# Side-chain recognition in a minibinder for a microsporidian enzyme

The target was bis(5'-adenosyl)-triphosphatase from Microsporidia.

Target sequence: MKFGHIDIPEGHVVVKTANSFVFVNIRPFLRYHLLISPIRITKTLRDMTEAETADLFNTGKVCMKALEFYAKDFTMTLQDGEAAGQTVPHVHIHLIPRLPNDLKVNNDIYRKGALECNYDDDDRVRLNRSFEEMSKEASYLREKFLPYFQQDQFK

Starting binder sequence: KPTMTKEDFEDDVEFLARQALRNEKNPFYKVGEEFKKQEGKDMKEAIEKAGEKFYEVYLKLYQ

The predicted pose of the binder on its target:
Amino acid sequence: MKFGHIDIPEGHVVVKTANSFVFVNIRPFLRYHLLISPIRITKTLRDMTEAETADLFNTGKVCMKALEFYAKDFTMTLQDGEAAGQTVPHVHIHLIPRLPNDLKVNNDIYRKGALECNYDDDDRVRLNRSFEEMSKEASYLREKFLPYFQQDQFK
Amino acid sequence: KPTMTKEDFEDDVEFLARQALRNEKNPFYKVGEEFKKQEGKDMKEAIEKAGEKFYEVYLKLYQ
């Protein structure tokens, strides 16, 4: 899968829908910090089709349900455009499970590079997870998510 | 429904400890602090012990 110019290994993808894919984060801010992008490389939300937009946000909603084994609350945020903090020119949702008092200051989710997706950021490269750690998490979450994404097959 | 196991917490103890230490009010703070104090040759036992304690806190927090 492509995330902007970045090749995302299939082993790092948790789920793929008709128009979206969910993948593990190379530098998660909190446990199970996921990324959700449209399959088509679109730079801004306003360039997405109605079907793509609906699928993106529904995918986010279903991911929240699938993550309820871990957390009851979620930060779901999208930074549309460079001025808003978008570092990869491809629409993406940050989906971050939240636990009580997980952060000292709640707005730290927007600070300390928490939402940076740049694989080439030298100041933060040592915080990057290995390929194998990311693959293990993606495999674990893929099994947890399977019942929630296959439910549409039985309508 | 809490469906995580203690083994699920063992897999990520180092990350969880680092995360917990960001806030002394974090429900996992004490577990993270105790894990960071474990130094020596037997990290397997330290990881298993911390994983069990993370799991116990998770169960209380989920209730």

All structures and outcomes below were computed rather than measured, with each design judged at its predicted interface.

## Step 1: Phe9 to His

The Phe9 to His variant was predicted to bind worse and was dropped. In the binder's first helix, Phe9 had only grazed the target's Arg31, yet the variant could not be placed reliably. So faint a contact did not explain the loss.

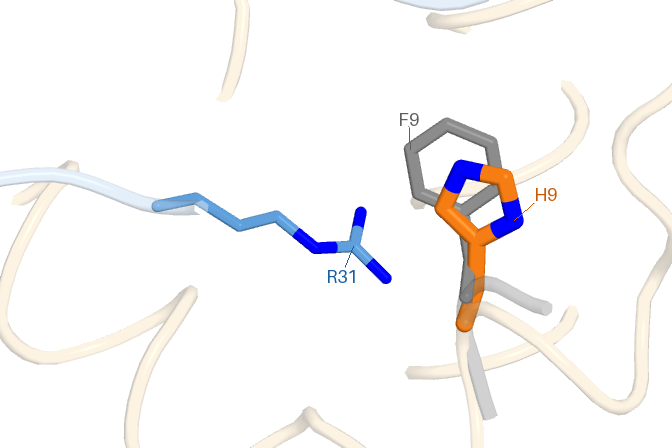
Phe9 to His near target Arg31, with the old side chain gray, the new one orange and target residues blue. Dashes in these pictures mark polar contacts in a single prediction; some don't hold up in repeat predictions, and the text doesn't count them.

## Step 2: Thr3 to Ile, Phe9 to Ala and Phe28 to Gln

Per the model, mutating Thr3 to Ile, Phe9 to Ala and Phe28 to Gln probably lowered affinity, and the template stayed. The binder's Thr3 had hydrogen-bonded to target Lys144, Phe9 had brushed target Arg31, and Phe28, in the second helix, had rested against target Leu99. A hydroxyl and two rings disappeared together, so the uncertain docking could not be traced to any one mutation.

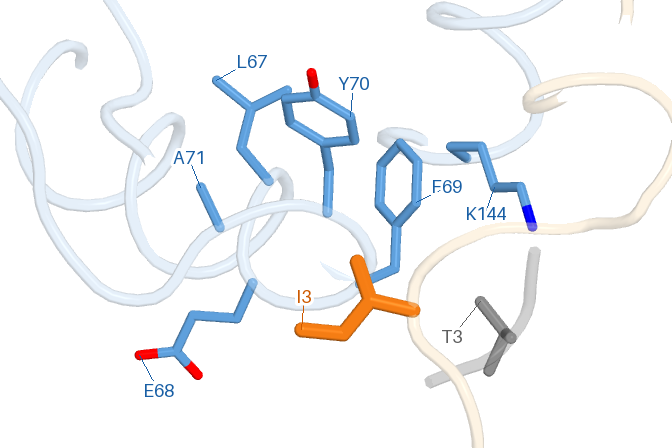
Thr3 to Ile, overlaid on the earlier pose, near target Phe69, Tyr70 and Lys144.

## Step 3: Leu16 to Val

Following Leu16 to Val, the target was expected to be bound about as well as by the template, which was retained. Both side chains lay against target Arg31 from the first helix, suggesting that a shorter hydrophobic group sufficed.

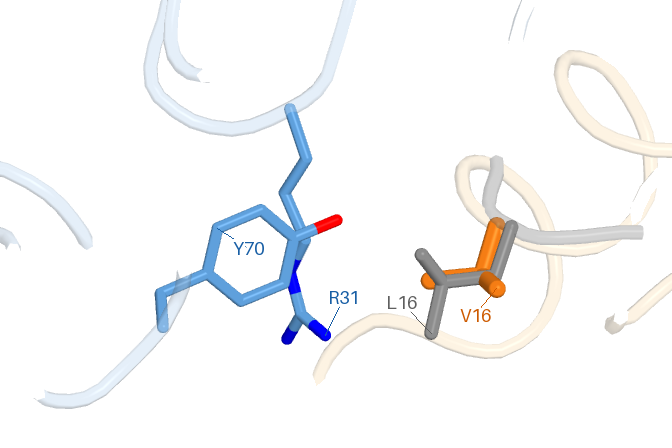
Leu16 to Val beside target Arg31 and Tyr70.

## Step 4: Lys1 to Ser

After Lys1 to Ser, the computed affinity was essentially the same, and the mutation was not adopted. The binder's terminal lysine had just reached target Phe69, while serine made no lasting contact. This end of the chain apparently contributed little.

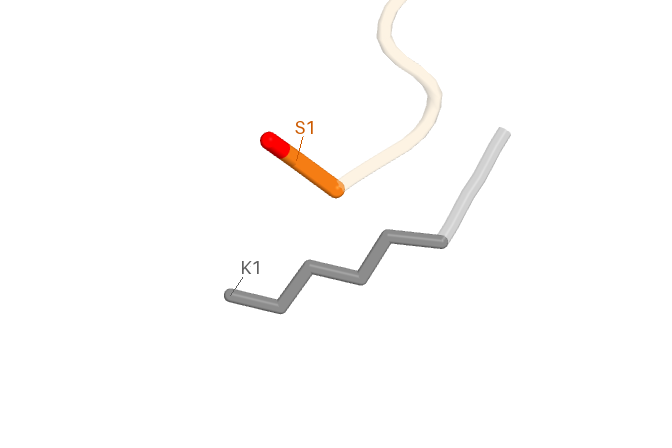
Lys1 to Ser, with the old binder overlaid on the new pose and no target residue near enough to show.

## Step 5: Met4 to Phe

With Met4 to Phe in place, the binder appeared in the model to underperform the template and was set aside. From the opening loop, Met4 had nestled against the target's Tyr32, Phe69 and Tyr70. The variant had no dependable binding position, perhaps because a rigid ring could not follow this aromatic surface as flexible methionine did.

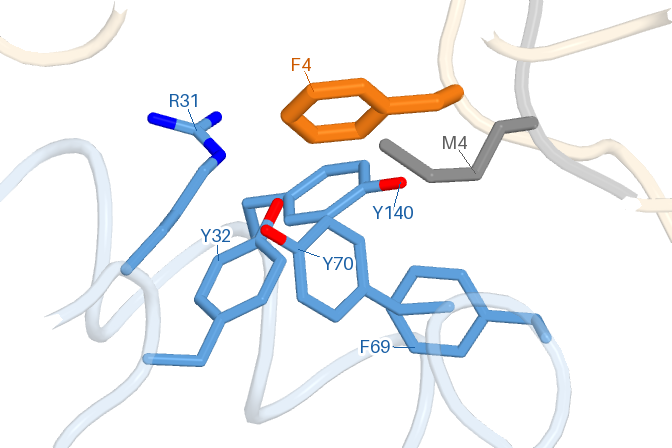
Met4 to Phe among target Tyr32, Phe69 and Tyr70.

## Step 6: Asp11 to Pro

The Asp11 to Pro variant brought no clear predicted gain or loss, so the template stood. Proline gave up the first helix's salt bridge to target Lys136, and the binder's Thr3 lost its hydrogen bond to target Lys144. Neither interaction seemed essential.

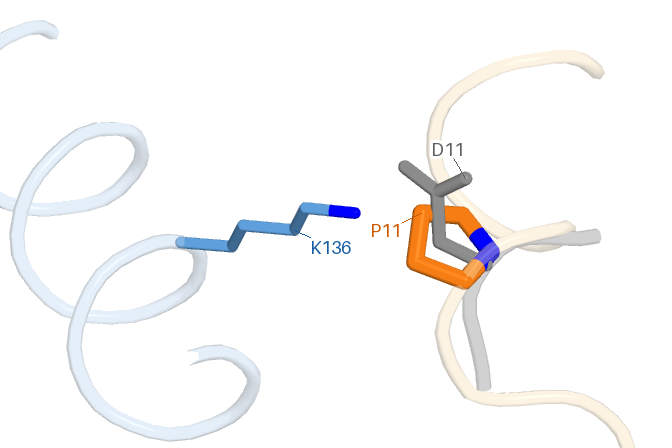
Asp11 to Pro opposite target Lys136.

## Step 7: Arg22 to Gly

Per the model, Arg22 to Gly probably weakened binding, and it was discarded. Late in the first helix, Arg22 had leaned on target Phe29 and hydrogen-bonded to its backbone. Glycine has no side chain to do either and tends to loosen helices, which may explain why the variant's placement was uncertain.

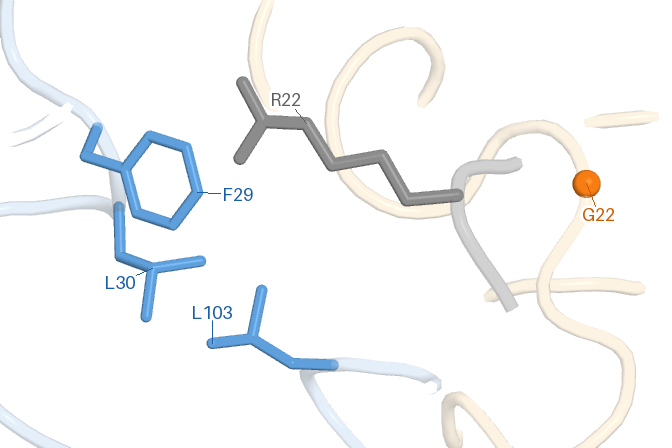
Arg22 to Gly, overlaid on the earlier pose, near target Phe29, Leu30 and Leu103.

## Step 8: Met4 to Leu, Asp12 to Asn and Gln19 to Arg

Following Met4 to Leu, Asp12 to Asn and Gln19 to Arg, the target was predicted to be bound less well than by the template, which remained. The binder's Met4 had met the target's aromatic cluster, and Asp12 had formed a salt bridge with target Arg31, despite lying near the like-charged target Glu137. Binder Gln19 had touched target Leu30 and hydrogen-bonded to the Arg31 backbone.

No trustworthy complex emerged. Removing a negative charge and adding a positive one near that arginine was plausibly unfavorable, but the mutations were not tested separately.

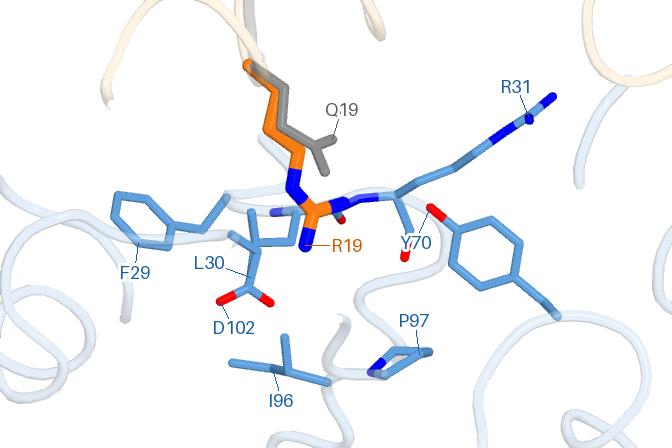
Gln19 to Arg, overlaid on the earlier pose, near target Phe29, Leu30 and Arg31.

## Step 9: Phe15 to Val

After Phe15 to Val, the predicted affinity was lower, and the variant was rejected. Phe15 had extended from the first helix across the target's Pro28, Leu30 and Arg31. With valine the binding position was unresolved, possibly because this short, branched residue could not reach the loop and suited the helix poorly.

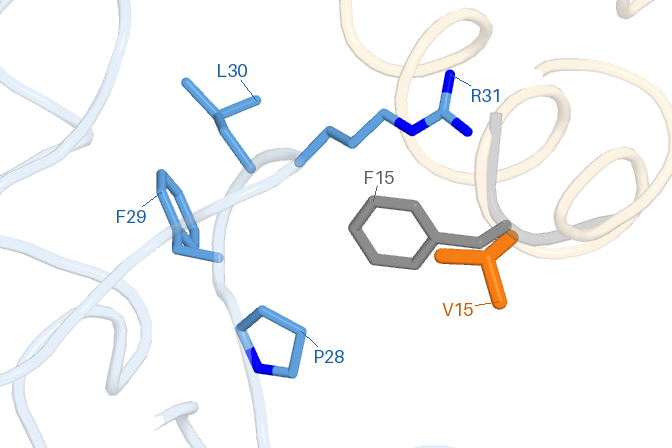
Phe15 to Val facing the target loop from Pro28 to Arg31.

## Step 10: Tyr58 to Pro

With Tyr58 to Pro in place, the modelled binder appeared to fall short of the template and went no further. Tyr58, in the third helix, had hydrogen-bonded to the backbone of target Phe69. Proline removed that donor and may have distorted the helix, consistent with the lack of a convincing docked arrangement.

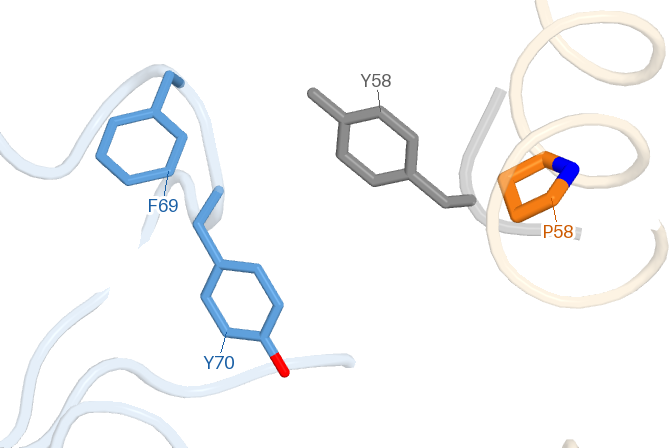
Tyr58 to Pro, overlaid on the earlier pose, beside target Phe69 and Tyr70.

## Step 11: Asp11 to Tyr

The Asp11 to Tyr variant was computed to bind about equally well and was not kept. Tyrosine lay against target Lys136 where aspartate had formed a salt bridge. As with proline, the charge seemed dispensable.

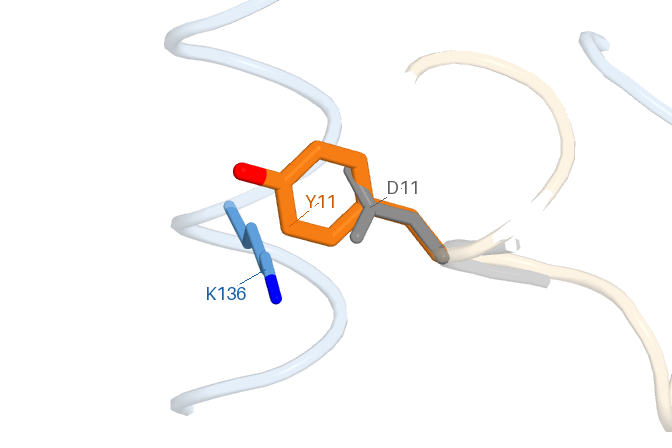
Asp11 to Tyr next to target Lys136.

## Step 12: Leu16 to Ala

Per the model, Leu16 to Ala probably left affinity about unchanged, and leucine stayed. Alanine only skimmed target Arg31, which leucine had rested against. Together with the valine result, this suggested that bulk here mattered little.

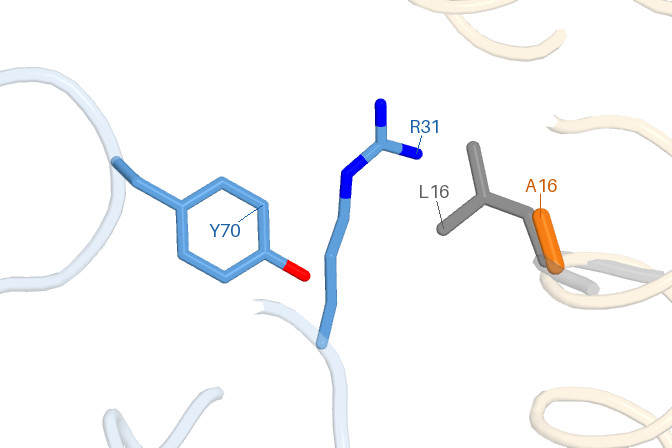
Leu16 to Ala near target Arg31 and Tyr70.

## Step 13: Tyr58 to Trp

Following Tyr58 to Trp, the target was predicted to be bound better, and this variant became the template. Tyrosine had hydrogen-bonded to the backbone of target Phe69; tryptophan bonded to that of target Tyr70 and also lay against that residue. Unlike proline, the indole offered both a donor and a broad nonpolar face, a likely reason for the gain.

Elsewhere, the binder's Phe9 gained contact with target Tyr70, and its Thr3 exchanged the bond to target Lys144 for packing and a backbone hydrogen bond at target Phe69. Binder Lys25 lost touch with target Asn101.

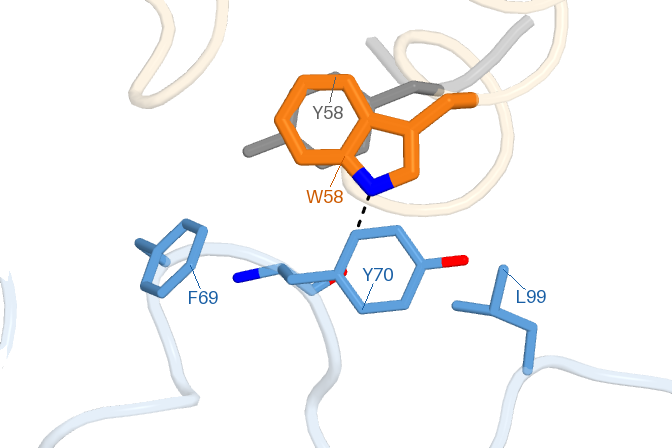
Tyr58 to Trp near target Phe69, Tyr70 and Leu99.

## Step 14: Pro27 to Phe

After Pro27 to Phe, the computed affinity was far lower, so the Trp58 template was retained. In the loop after the first helix, Pro27 had sat against target Asn101. Phenylalanine instead met target Leu99 and Asp102, with a backbone-to-backbone hydrogen bond to the latter, and the binder shifted.

Binder Gln19 gained contact with target Leu30, but Thr3 lost its hold on target Phe69, Asp8 lost its hydrogen bond to target Tyr140, and Arg22 approached the like-charged target Arg27. The new local contacts seemed to come at the expense of the overall fit.

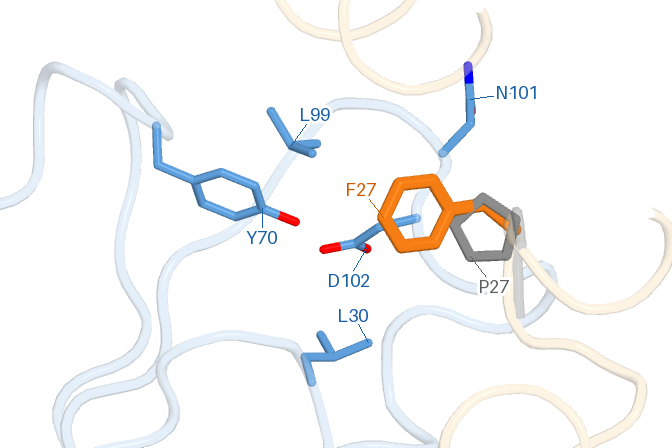
Pro27 to Phe near target Leu99, Asn101 and Asp102, with the old binder overlaid on the new pose.

## Step 15: Tyr62 to His

With Tyr62 to His in place, the binder was predicted to trail the template and was dropped. Near the binder's C-terminus, Tyr62 had spread along the target from Glu68 to Lys72, hydrogen-bonding at both ends. Histidine made only a hydrogen bond to the backbone of target Tyr70, suggesting that the smaller ring covered too little surface.

The binder's Thr3 and Phe9 also lost their contacts with target Phe69 and Tyr70. Gains at binder Gln19, Arg22 and Lys25 evidently did not compensate.

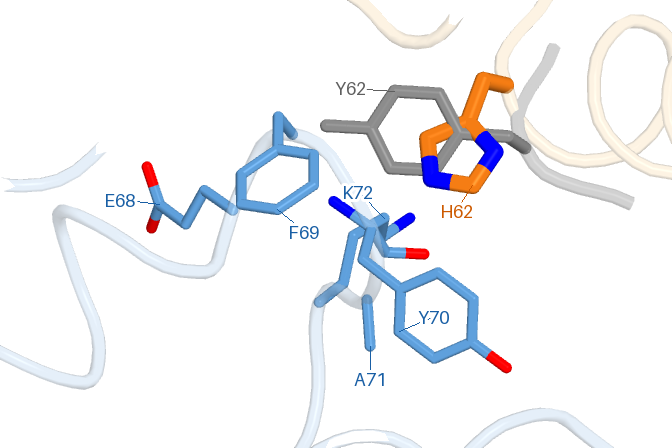
Tyr62 to His along target residues Glu68 to Lys72.

## Step 16: Asn26 to Ile

The Asn26 to Ile variant was predicted to bind far worse and was abandoned. The binder's loop residue Asn26 had hydrogen-bonded to the backbone of target Asp102. Isoleucine's side chain cannot make that bond and may also have disfavored the loop's shape; the model found no reliable position for the variant.

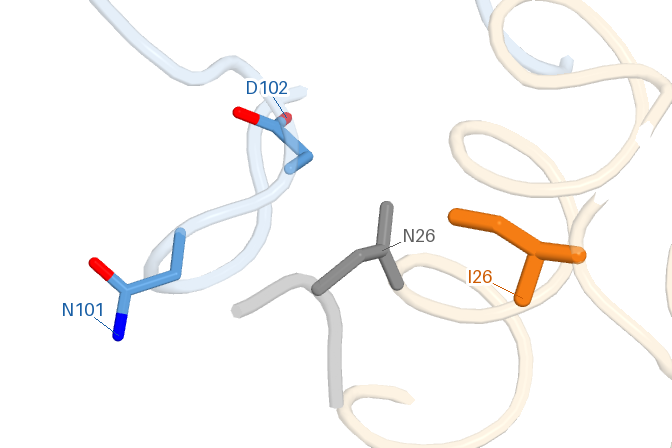
Asn26 to Ile, overlaid on the earlier pose, beside target Asn101 and Asp102.

## Step 17: Phe15 to Met

Per the model, Phe15 to Met probably boosted affinity, and it entered the template alongside Trp58. Methionine retained contact with target Arg31, though less with Pro28 and Leu30 than the ring had made. Meanwhile, binder Gln19 settled against target Leu30 and bonded to the Arg31 backbone, and binder Arg22 bonded to the backbone of target Phe29. Longer than valine and more pliable than phenylalanine, methionine may have reached the loop while letting its neighbors seat better.

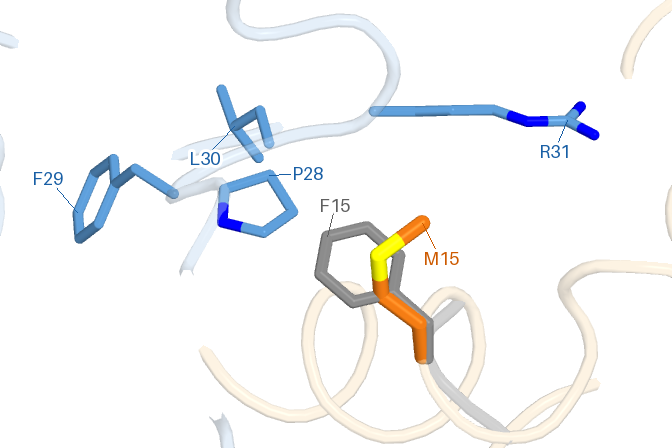
Phe15 to Met facing target Pro28, Phe29, Leu30 and Arg31.

## Step 18: Asp11 to Glu, Tyr55 to Phe and Leu61 to Ile

Following Asp11 to Glu, Tyr55 to Phe and Leu61 to Ile, the target was expected to be bound better than by the template, and all three were kept. Glu11 preserved the salt bridge to target Lys136. In the third helix, position 55 made no persistent target contact before or after, while Ile61 rested against target Leu99 where leucine had only brushed target Pro100. Closer hydrophobic contact may have helped, but no mutation could be credited alone.

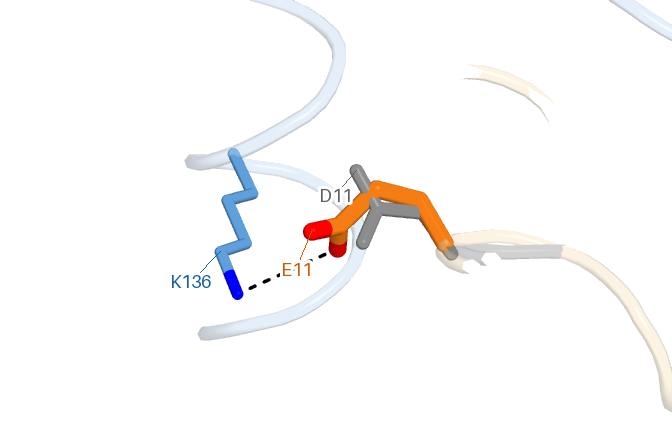
Asp11 to Glu opposite target Lys136.

## The resulting design

The best design carried Glu11, Met15, Phe55, Trp58 and Ile61. It was predicted to bind far better than the starting binder, with a confidently modelled interface.

Final binder sequence: KPTMTKEDFEEDVEMLARQALRNEKNPFYKVGEEFKKQEGKDMKEAIEKAGEKFFEVWLKIYQ

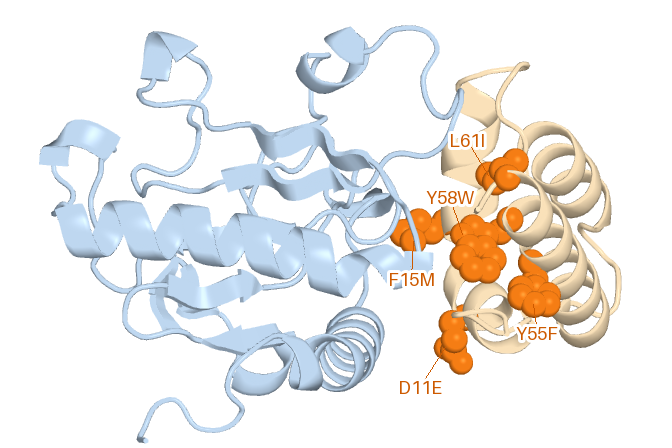
The final complex, with the target pale blue, the binder pale orange and side chains differing from the start as orange spheres.

## What the predictions favored

Along the target loop from Pro28 to Arg31, the predictions favored a long, flexible hydrophobic residue at binder position 15, with Gln19 and Arg22 bonding to the target backbone. The binder's Asp12 paired with target Arg31 and its Asp8 bonded to target Tyr140, although neither was tested alone.

Around the target's Phe69 and Tyr70, they favored Met4, Phe9 and large aromatics able to donate hydrogen bonds, Trp58 and Tyr62. At the target loop from Leu99 to Lys104, the preferred design placed binder Asn23 and Asn26 against the backbone, compact Pro27 beside target Asn101, and hydrophobic Phe28 and Ile61 against target Leu99.

Binder positions 1, 11 and 16 tolerated the replacements tried. The predictions argued against Phe at 4, His at 9 or 62, Val at 15, Gly at 22 and Pro at 58, and most strongly against the bulky hydrophobic replacements of Asn26 and Pro27.